# Mutating a nanobody against a RidA family protein

Target, a RidA family protein from an unclassified Ramlibacter: MSIEKIQVGNALDVNKRGTTSVPAAAANGLVYTYGITAIDPQKGGVIAGDIETQTRRVLDNLQMALQAAGSSLSQAVYTTVYLRDIRGDYAGFNKAYDDYFGSNPIPRTVVQAVIRSPDARVQIQIVALQGAGKGGQ

Starting nanobody (numbered sequentially, like the target): QVQLQESGGGLVQAGGSLRLSCAASGSISKPAFMGWYRQAPGKEREFVAAITLFGTTYYADSVKGRFTISRDNAKNTVYLQMNSLKPEDTAVYYCAVEPLDGGGTIYWGQGTQVTVSS

Backbone model:
Amino acid sequence: MSIEKIQVGNALDVNKRGTTSVPAAAANGLVYTYGITAIDPQKGGVIAGDIETQTRRVLDNLQMALQAAGSSLSQAVYTTVYLRDIRGDYAGFNKAYDDYFGSNPIPRTVVQAVIRSPDARVQIQIVALQGAGKGGQ
Amino acid sequence: QVQLQESGGGLVQAGGSLRLSCAASGSISKPAFMGWYRQAPGKEREFVAAITLFGTTYYADSVKGRFTISRDNAKNTVYLQMNSLKPEDTAVYYCAVEPLDGGGTIYWGQGTQVTVSS
């Protein structure tokens, strides 16, 4: 088994911007994303907005990275969530997050952290199944 | 179950435009994405464009700046405006929808042919 490195083809391809990370990697039927923030996928840079807006952008960005790897948010197994201000943002984070996972919840970790980009309120990484369940019905 | 109905394909000269439509019907939960893939003869199906649950759009490098995806939520319809068409864009174009609660299931349209002549 080899490790497949994933490129998305937009600003999520952080290794093309001078970092040593890739948007995702796949191995043994699983996809691992990097810690994604609310980057504008066309222009780069963290978008303006409150925790709900940024959470929705992060999850949309994760959908893009997973899809490039033959996966999807619907195939997510586990999320790790870093909040800049957990006491102030936990409720707003959950409101946005539950639009994506509320009807099919999965295990997660939610903690406070110092996030490298000072404008980012939230950073999320996901482990997901690769390729499972795809079908043309 | 979701049923997808595509329209708008055809023959067009290089430099021309086409607009594809895909109407989704049936039981539709929140989509992880709605979008378009294409497959040229002898090639694998490739991603073209998609729009996410809250409206983030994204495109393959080969179509950026020329193609625009949009959505009408009231009609459950996704559109692909294709401008500045090139012979390399010739393919069968497939609409795709993946529900967030579908466990990875993608619903595909039957495909619509786009042919771009020199």
């Amino acid at each position: 088994m080899s490790i497949e490195k994933i490129q998305v083809g937009n600003a999520l391809d952080v290794n093309k911007r001078g970092t040593t990370s890739v948007p995702a990697a796949a191995a043994n039927g699983l996809v691992y994303t990097y810690g994604i923030t609310a980057i504008d996928p066309q222009k780069g840079g963290v978008i303006a907005g409150d925790i709900e807006t940024q959470t929705r952008r992060v999850l949309d960005n994760l959908q893009m990275a997973l899809q490039a790897a033959g996966s999807s948010l619907s195939q997510a197994v586990y999320t790790t969530v870093y909040l800049r201000d957990i006491r102030g943002d936990y409720a707003g984070f959950n409101k946005a997050y539950d639009d994506y996972f509320g009807s099919n919840p999965i295990p997660r970790t939610v903690v406070q952290a110092v996030i490298r980009s000072p404008d980012a309120r939230v950073q999320i990484q996901i482990v997901a199944l690769q390729g499972a369940g795809k079908g043309g019905q | 179950q979701v049923q997808l109905q595509e329209s708008g394909g055809g023959l067009v000269q290089a430099g021309g435009s086409l607009r594809l439509s895909c109407a989704a019907s049936g039981s539709i939960s929140k989509p992880a994405f709605m979008g378009w893939y294409r497959q040229a003869p002898g090639k694998e199906r490739e991603f073209v464009a998609a729009i996410t649950l809250f409206g983030t759009t994204y495109y393959a490098d080969s179509v950026k700046g020329r193609f625009t995806i949009s959505r009408d939520n009231a009609k459950n319809t996704v559109y692909l405006q294709m401008n500045s068409l090139k012979p390399e864009d010739t393919a069968v174009y497939y609409c795709a929808v993946e529900p967030l609660d579908g466990g990875g299931t993608i619903y595909w349209g039957q495909g619509t042919q786009v042919t771009v002549s020199s």

All structures and binding changes here were predicted by computer, not measured in the lab.

## Mutant 1

With Thr56 to Ser and Ile106 to Thr, predicted recognition of the target was far poorer than in the parent, the starting nanobody. Thr56, in CDR2, had hydrogen-bonded to target Arg57 and Asp60 and rested against Pro41, Asp60 and Met64. Serine kept the hydroxyl but lacked the methyl, which may have mattered for fit. Ile106, in CDR3, had only grazed the target's tail. The mutant could not be placed reliably.

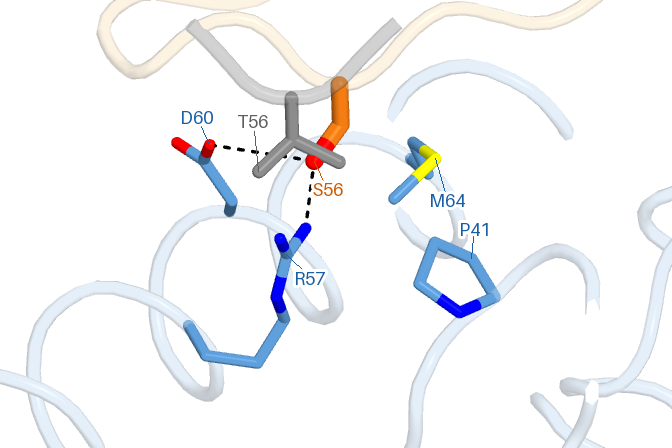
Thr56 to Ser near target Pro41, Arg57, Asp60 and Met64, with the old side chain gray, the new one orange and target residues blue. Each close-up shows one of several predicted models, with close polar atoms joined by dashes; some don't hold up in repeat predictions, and the text doesn't count them.

## Mutant 2

Modelling Lys30 to Leu with Ile106 to Met suggested much poorer binding. Lys30, in CDR1, had formed a salt bridge with target Asp99, which uncharged leucine could not replace. That loss was a plausible cause, although the change at the peripheral Ile106 could also have contributed.

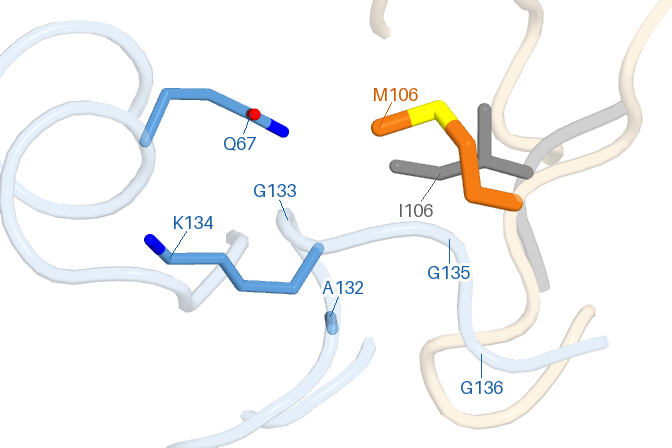
Ile106 to Met near target Gln67 and Ala132 through Gly136.

## Mutant 3

Introduced together, Phe33 to Asn, Tyr58 to Phe, Gly104 to Asn and Thr105 to Val severely impaired predicted binding. The binder lost the Phe33 ring that lay against target Gln67, and the Tyr58 hydroxyl that could hydrogen-bond to the same residue. Gly104 had bonded through its backbone to target Ser74, while Thr105 was marginal. No dependable complex emerged to separate these effects.

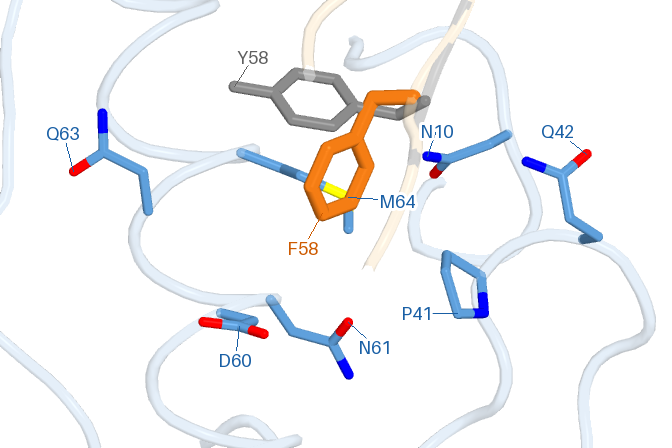
Tyr58 to Phe, overlaid on the parent's pose, near target Pro41, Asp60, Asn61 and Met64.

## Mutant 4

The mutant with Leu53 to Tyr, Tyr58 to His, Gly103 to Arg and Gly104 to Ala was predicted to perform far worse than the parent. Leu53 had nestled against target Tyr100, where a ring might not have fitted. Histidine at binder position 58 offered less reach toward target Met64 and Gln67, and both CDR3 glycines near target Ser74 acquired side chains. The binding arrangement was left uncertain.

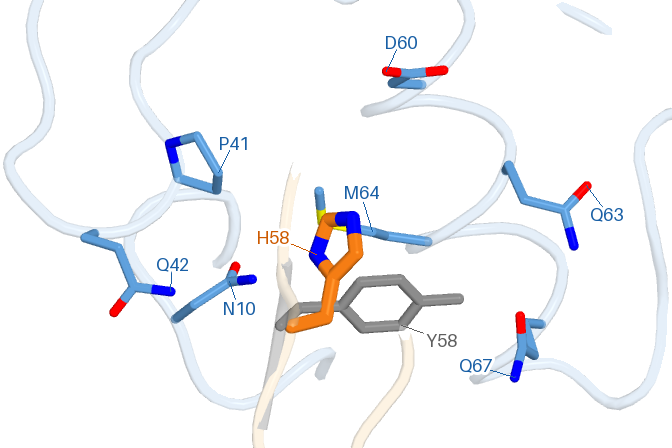
Tyr58 to His, overlaid on the parent's pose, near target Asp60, Gln63, Met64 and Gln67.

## Mutant 5

The form carrying Ala32 to His, Phe54 to Tyr, Leu100 to Ile and Gly103 to Ile fared much worse than the parent in prediction. Phe54 had sat against target Arg56, Asp99 and Tyr100, and binder Leu100 against target Leu73 and Tyr100. Both replacements were conservative, whereas the other mutations added bulk where the binder had just skimmed target Gln63 and Ser74. Crowding was possible, but the contacts singled out no cause.

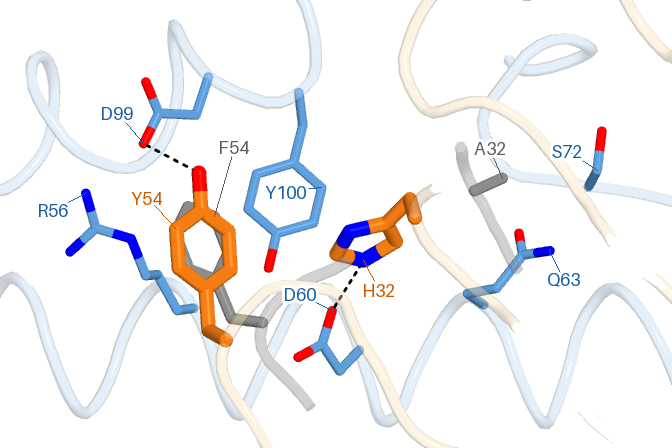
Phe54 to Tyr and Ala32 to His near target Arg56, Asp60, Gln63, Asp99 and Tyr100.

## Mutant 6

Phe54 to Asp, Thr56 to Trp, Gly104 to Gln and Thr105 to Ala were assessed together, and the verdict was a large predicted loss. Aspartate replaced an aromatic ring with a negative charge near target Asp99, inviting repulsion. Tryptophan removed the Thr56 hydroxyl beside target Arg57 and Asp60 and demanded much more room. Either could have contributed, as could the CDR3 changes.

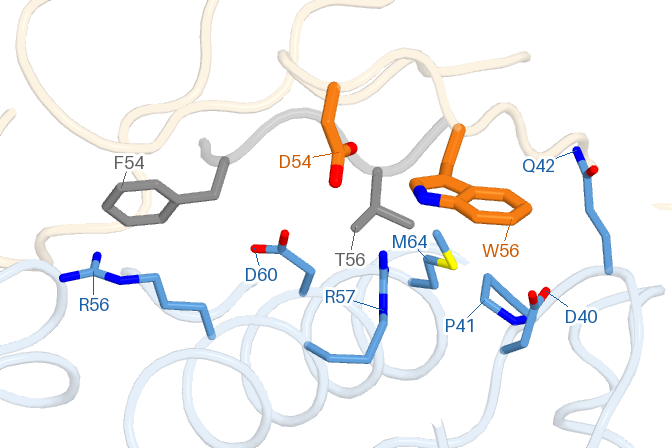
Thr56 to Trp and Phe54 to Asp near target Pro41, Arg56, Arg57, Asp60 and Met64.

## Mutant 7

With Phe33 to Asn, Thr52 to Lys, Phe54 to Trp and Leu100 to His, modelled recognition fell far below the parent's. Thr52 had hydrogen-bonded to target Asp60. Lysine offered a complementary charge but may have been too long for so close a contact. The other mutations reshaped nonpolar surfaces facing target Gln67 and Tyr100, and no trustworthy pose resulted.

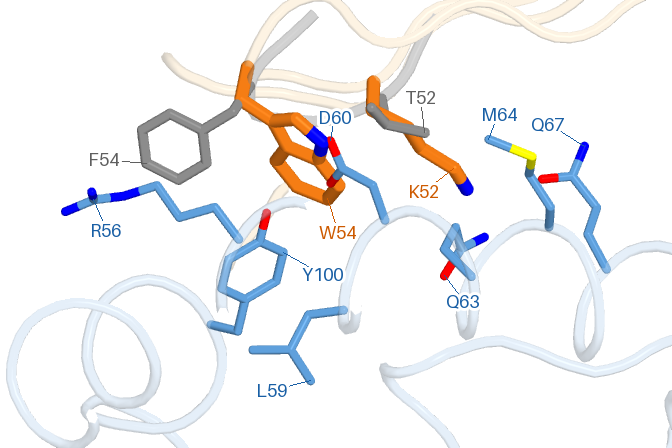
Phe54 to Trp and Thr52 to Lys, overlaid on the parent's pose, near target Arg56, Asp60, Gln63 and Tyr100.

## Mutant 8

Modelling Gly55 to Glu with Ile106 to Leu suggested much better binding. Glu55, like the glycine, only brushed target Asp60, and Leu106 traded slight contact with the target's tail for slight contact with Gln67. The gains lay elsewhere: the backbones of binder Leu53 and Phe54 now hydrogen-bonded to target Asp60, and Phe54 reached target Leu59. CDR2 appeared better seated on the helix, though neither mutation could be credited alone. This mutant became the parent.

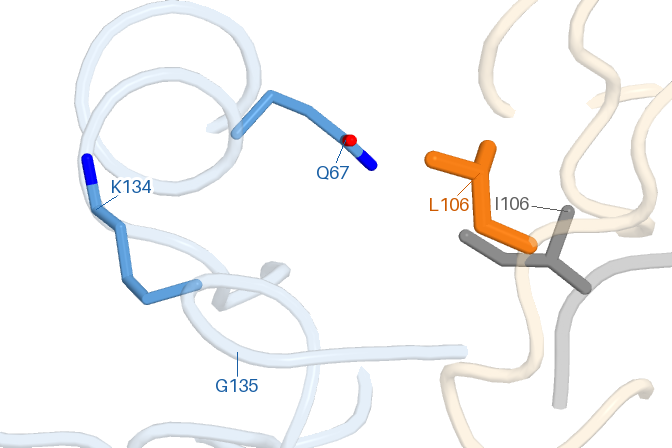
Ile106 to Leu near target Gln67, Lys134 and Gly135.

## Mutant 9

Introduced into the new parent, Glu55 to Ile and Tyr58 to Arg sharply weakened predicted binding. Tyr58 had by now settled against target Pro41, Asp60, Asn61 and Met64, hydrogen-bonding to Asn61 and the helix backbone. Flexible, charged arginine probably could not mimic that ring and hydroxyl. Branched isoleucine at binder position 55 may also have strained the CDR2 turn.

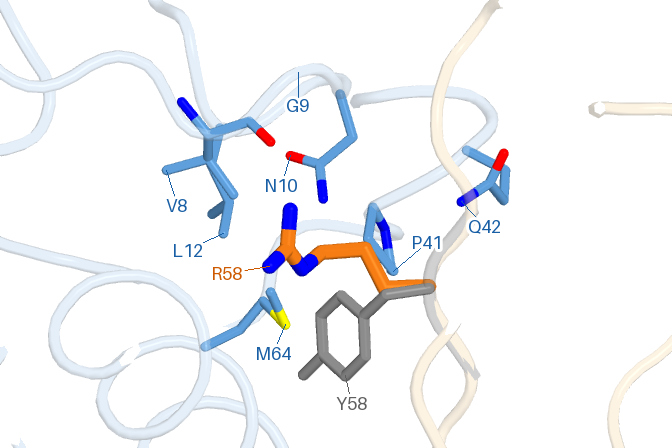
Tyr58 to Arg, overlaid on the parent's pose, near target Leu12, Pro41, Gln42 and Met64.

## Mutant 10

The mutant with Leu53 to Trp and Glu98 to Asn was expected to perform far worse than the parent. Trp53 made no lasting contact, losing leucine's hold on target Asp60 and Tyr100. Glu98, in CDR3, had hydrogen-bonded to target Gln63, Gln67, Ser72 and Ser74, but the shorter, neutral asparagine kept only faint contacts. Binder Phe54 also lost target Leu59 and Asp60, and Thr52 lost Gln63. A new contact between Tyr58 and target Leu12 evidently did not compensate.

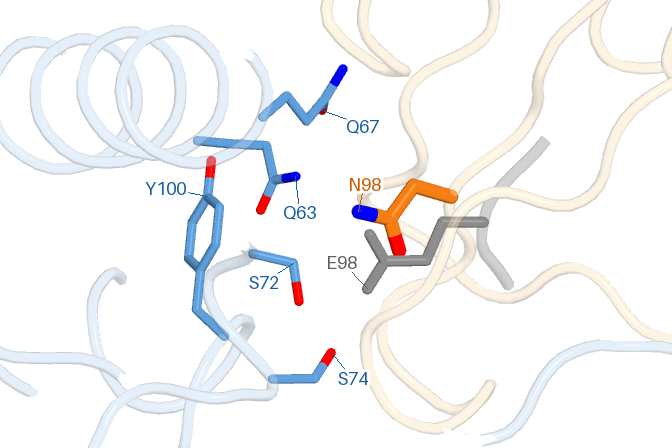
Glu98 to Asn near target Gln63, Gln67, Ser72, Ser74 and Tyr100.

## Mutant 11

The form carrying Phe33 to Tyr and Thr52 to Leu was roughly on a par with the parent in prediction. Tyr33 kept a ring against target Gln67. Leu52 gave up threonine's hydrogen bond to target Asp60 but still lay against Asp60 and Gln63, suggesting that this bond was dispensable here. Binder Tyr59 lost contact with target Gln42. The parent was retained.

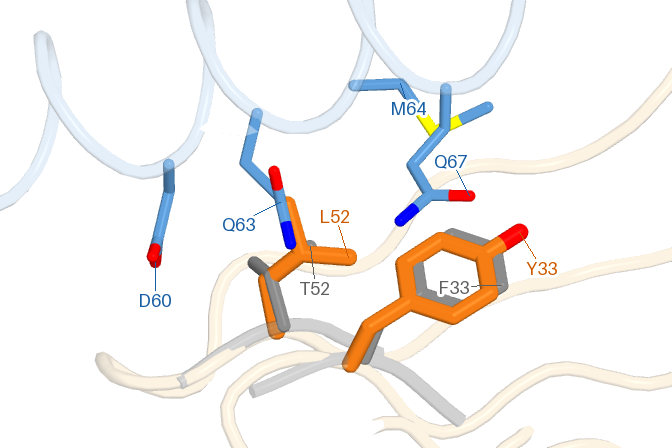
Thr52 to Leu and Phe33 to Tyr near target Asp60, Gln63, Met64 and Gln67.

## Mutant 12

For Phe33 to Pro, Glu98 to Asn, Gly104 to Ala and Leu106 to Thr, the computed verdict was a heavy loss. Proline removed the ring facing target Gln67, and asparagine again shortened the side chain linking the target helix to Ser72 and Ser74. These seemed likelier causes than the changes at Gly104 and Leu106, which had made only slight contact, but no reliable pose confirmed it.

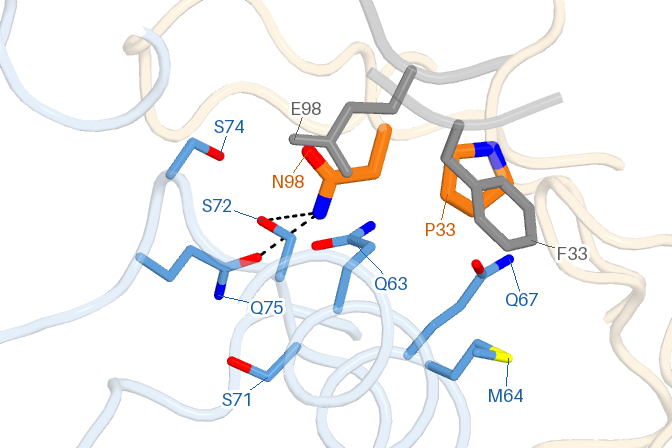
Glu98 to Asn and Phe33 to Pro near target Gln63, Gln67, Ser72 and Ser74.

## Mutant 13

With Phe33 to Ile, Pro99 to Val, Leu100 to Gly and Gly104 to Pro, predicted recognition was much poorer than the parent's. Isoleucine offered no flat face to target Gln67, and glycine removed the side chain touching target Tyr100. Binder Pro99 had no persistent contact, but moving prolines and glycines around could have reshaped CDR3.

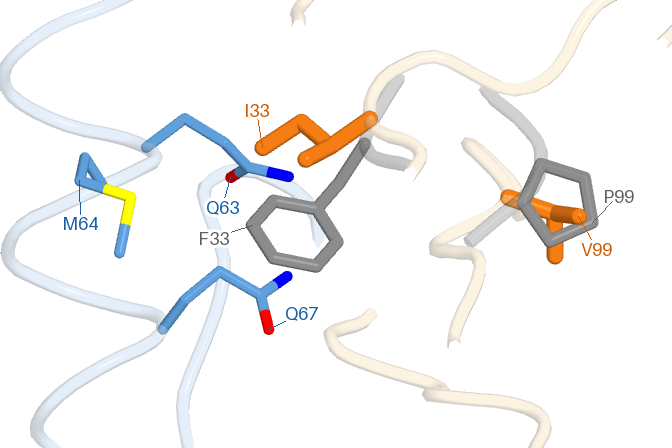
Phe33 to Ile and Pro99 to Val, overlaid on the parent's pose, near target Gln63, Met64 and Gln67.

## Mutant 14

Modelling Phe54 to Tyr, Tyr59 to Thr, Leu100 to Gly and Gly103 to Arg suggested better binding. Tyr54 stayed against target Arg56, Leu59 and Asp60 and added a hydrogen bond to Asp99. Thr59 hydrogen-bonded to target Gln42, which tyrosine had merely leaned on, and binder Lys30 regained its salt bridge with target Asp99. These gains apparently outweighed the loss of the Leu100 contact and of the bond from Glu98 to target Gln67. Arg103 only skimmed the target.

Tyr54, Gly100 and Arg103 had each appeared in poorly performing mutants, showing how little a combination reveals about any one member. This mutant became the parent.

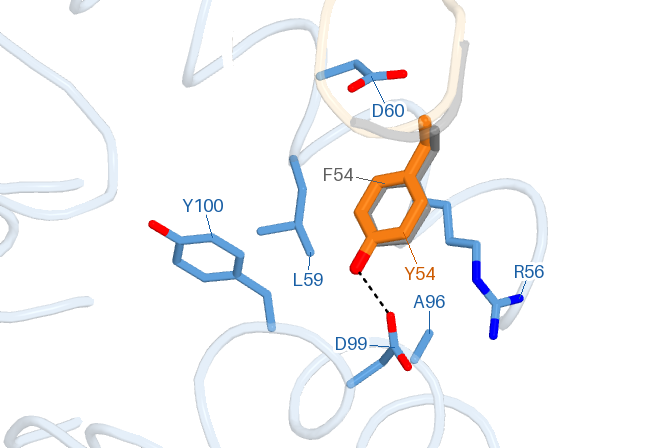
Phe54 to Tyr near target Arg56, Leu59, Asp60, Asp99 and Tyr100.

## Mutant 15

Introduced together, Phe33 to Pro, Tyr54 to Phe, Thr59 to Tyr and Glu98 to Arg greatly reduced predicted binding. The reversions removed the hydroxyls bonded to target Asp99 and Gln42, but earlier parents had managed without them. More suspect were the lost ring against target Met64 and Gln67 and the charge reversal facing target Gln63, Ser72 and Ser74.

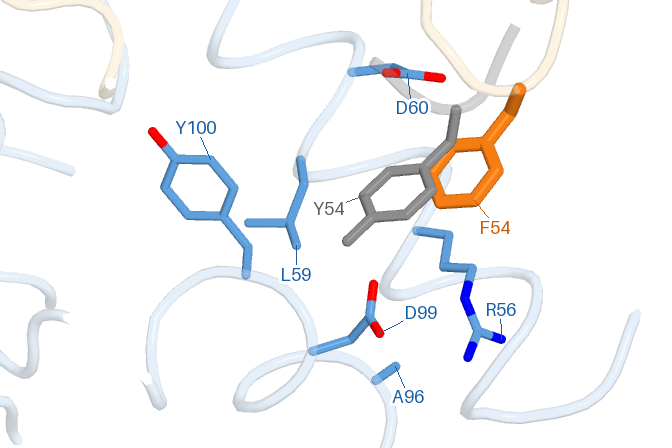
Tyr54 to Phe, overlaid on the parent's pose, near target Arg56, Leu59, Asp60 and Asp99.

## Mutant 16

The mutant with Thr52 to Met, Thr57 to Ser, Tyr58 to Trp and Glu98 to Ala was modelled as far worse than the parent. Tryptophan lacked the Tyr58 hydroxyl and may have crowded target Asn61, while alanine could make none of the Glu98 side-chain hydrogen bonds. The other changes seemed milder, since binder position 52 had accepted leucine and Thr57 only grazed target Pro41 and Gln42.

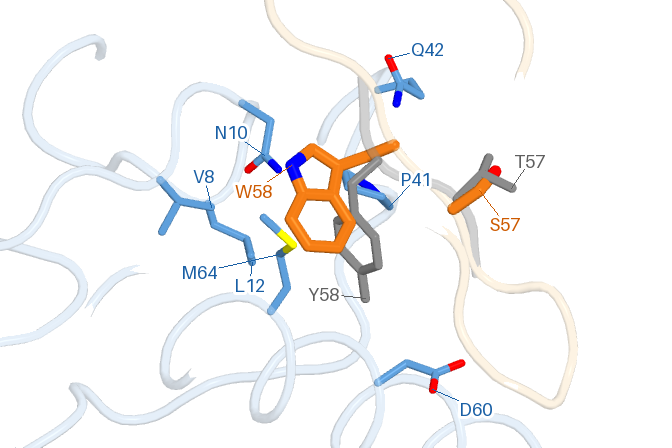
Tyr58 to Trp and Thr57 to Ser, overlaid on the parent's pose, near target Pro41, Gln42, Asp60 and Met64.

## Mutant 17

The form carrying Lys30 to Tyr and Glu55 to Asn did much worse than the parent in prediction. Tyrosine could not preserve the salt bridge with target Asp99, though an earlier parent had done well without that contact. Glu55 had bonded to target Asp60 through its backbone, which asparagine could in principle also do. The contacts therefore left the size of the loss unexplained.

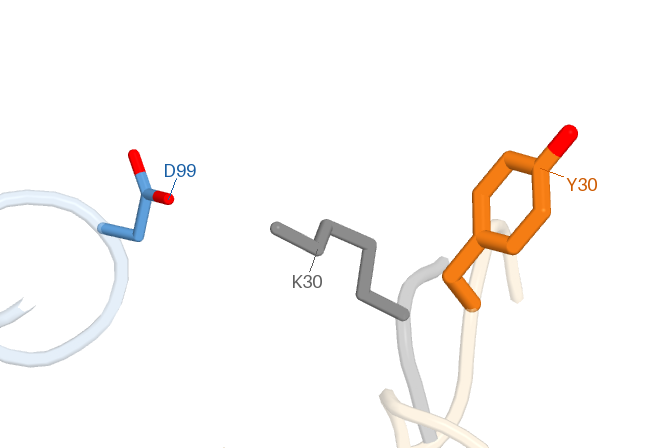
Lys30 to Tyr beside target Asp99.

## What the predictions favored

The best design was mutant 14, predicted to bind far better than the start, with a confidently modelled interface. It carried Phe54 to Tyr, Gly55 to Glu, Tyr59 to Thr, Leu100 to Gly, Gly103 to Arg and Ile106 to Leu.

Final sequence: QVQLQESGGGLVQAGGSLRLSCAASGSISKPAFMGWYRQAPGKEREFVAAITLYETTYTADSVKGRFTISRDNAKNTVYLQMNSLKPEDTAVYYCAVEPGDGRGTLYWGQGTQVTVSS

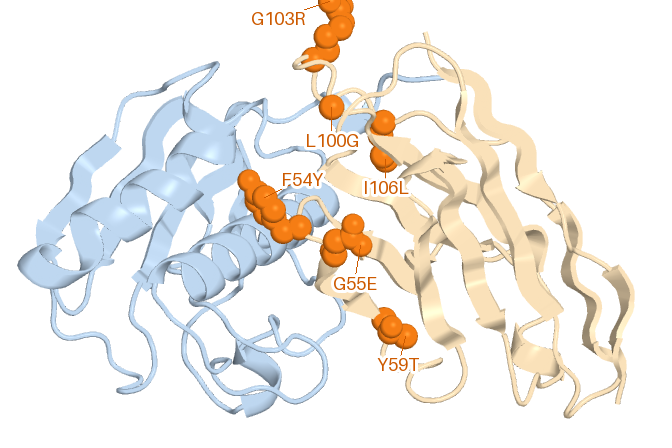
The final complex, with the target pale blue, the binder pale orange and side chains that differ from the start as orange spheres.

The predictions favored CDR2 seated on the target helix from Arg56 to Gln67, with the backbone of binder residues 53 to 56 bonding to target Asp60. In that loop they favored Leu53 against target Tyr100, Tyr54 reaching Asp99, Thr56 beside Arg57, Tyr58 against Asn61 and Met64, and Thr59 bonding to Gln42. Flanking support came from an aromatic ring at binder position 33 over target Gln67, a positive Lys30 near target Asp99, and an acidic Glu98 reaching target Gln63, Ser72 and Ser74.

Binder position 52 tolerated leucine, and position 100 could do without a side chain. Combinations that removed the ring at 33, enlarged Leu53, or replaced Lys30, Thr56, Tyr58, Glu98, Gly104 or the acquired Glu55 were all disfavored. Since no mutation was tested alone, these were changes to avoid provisionally.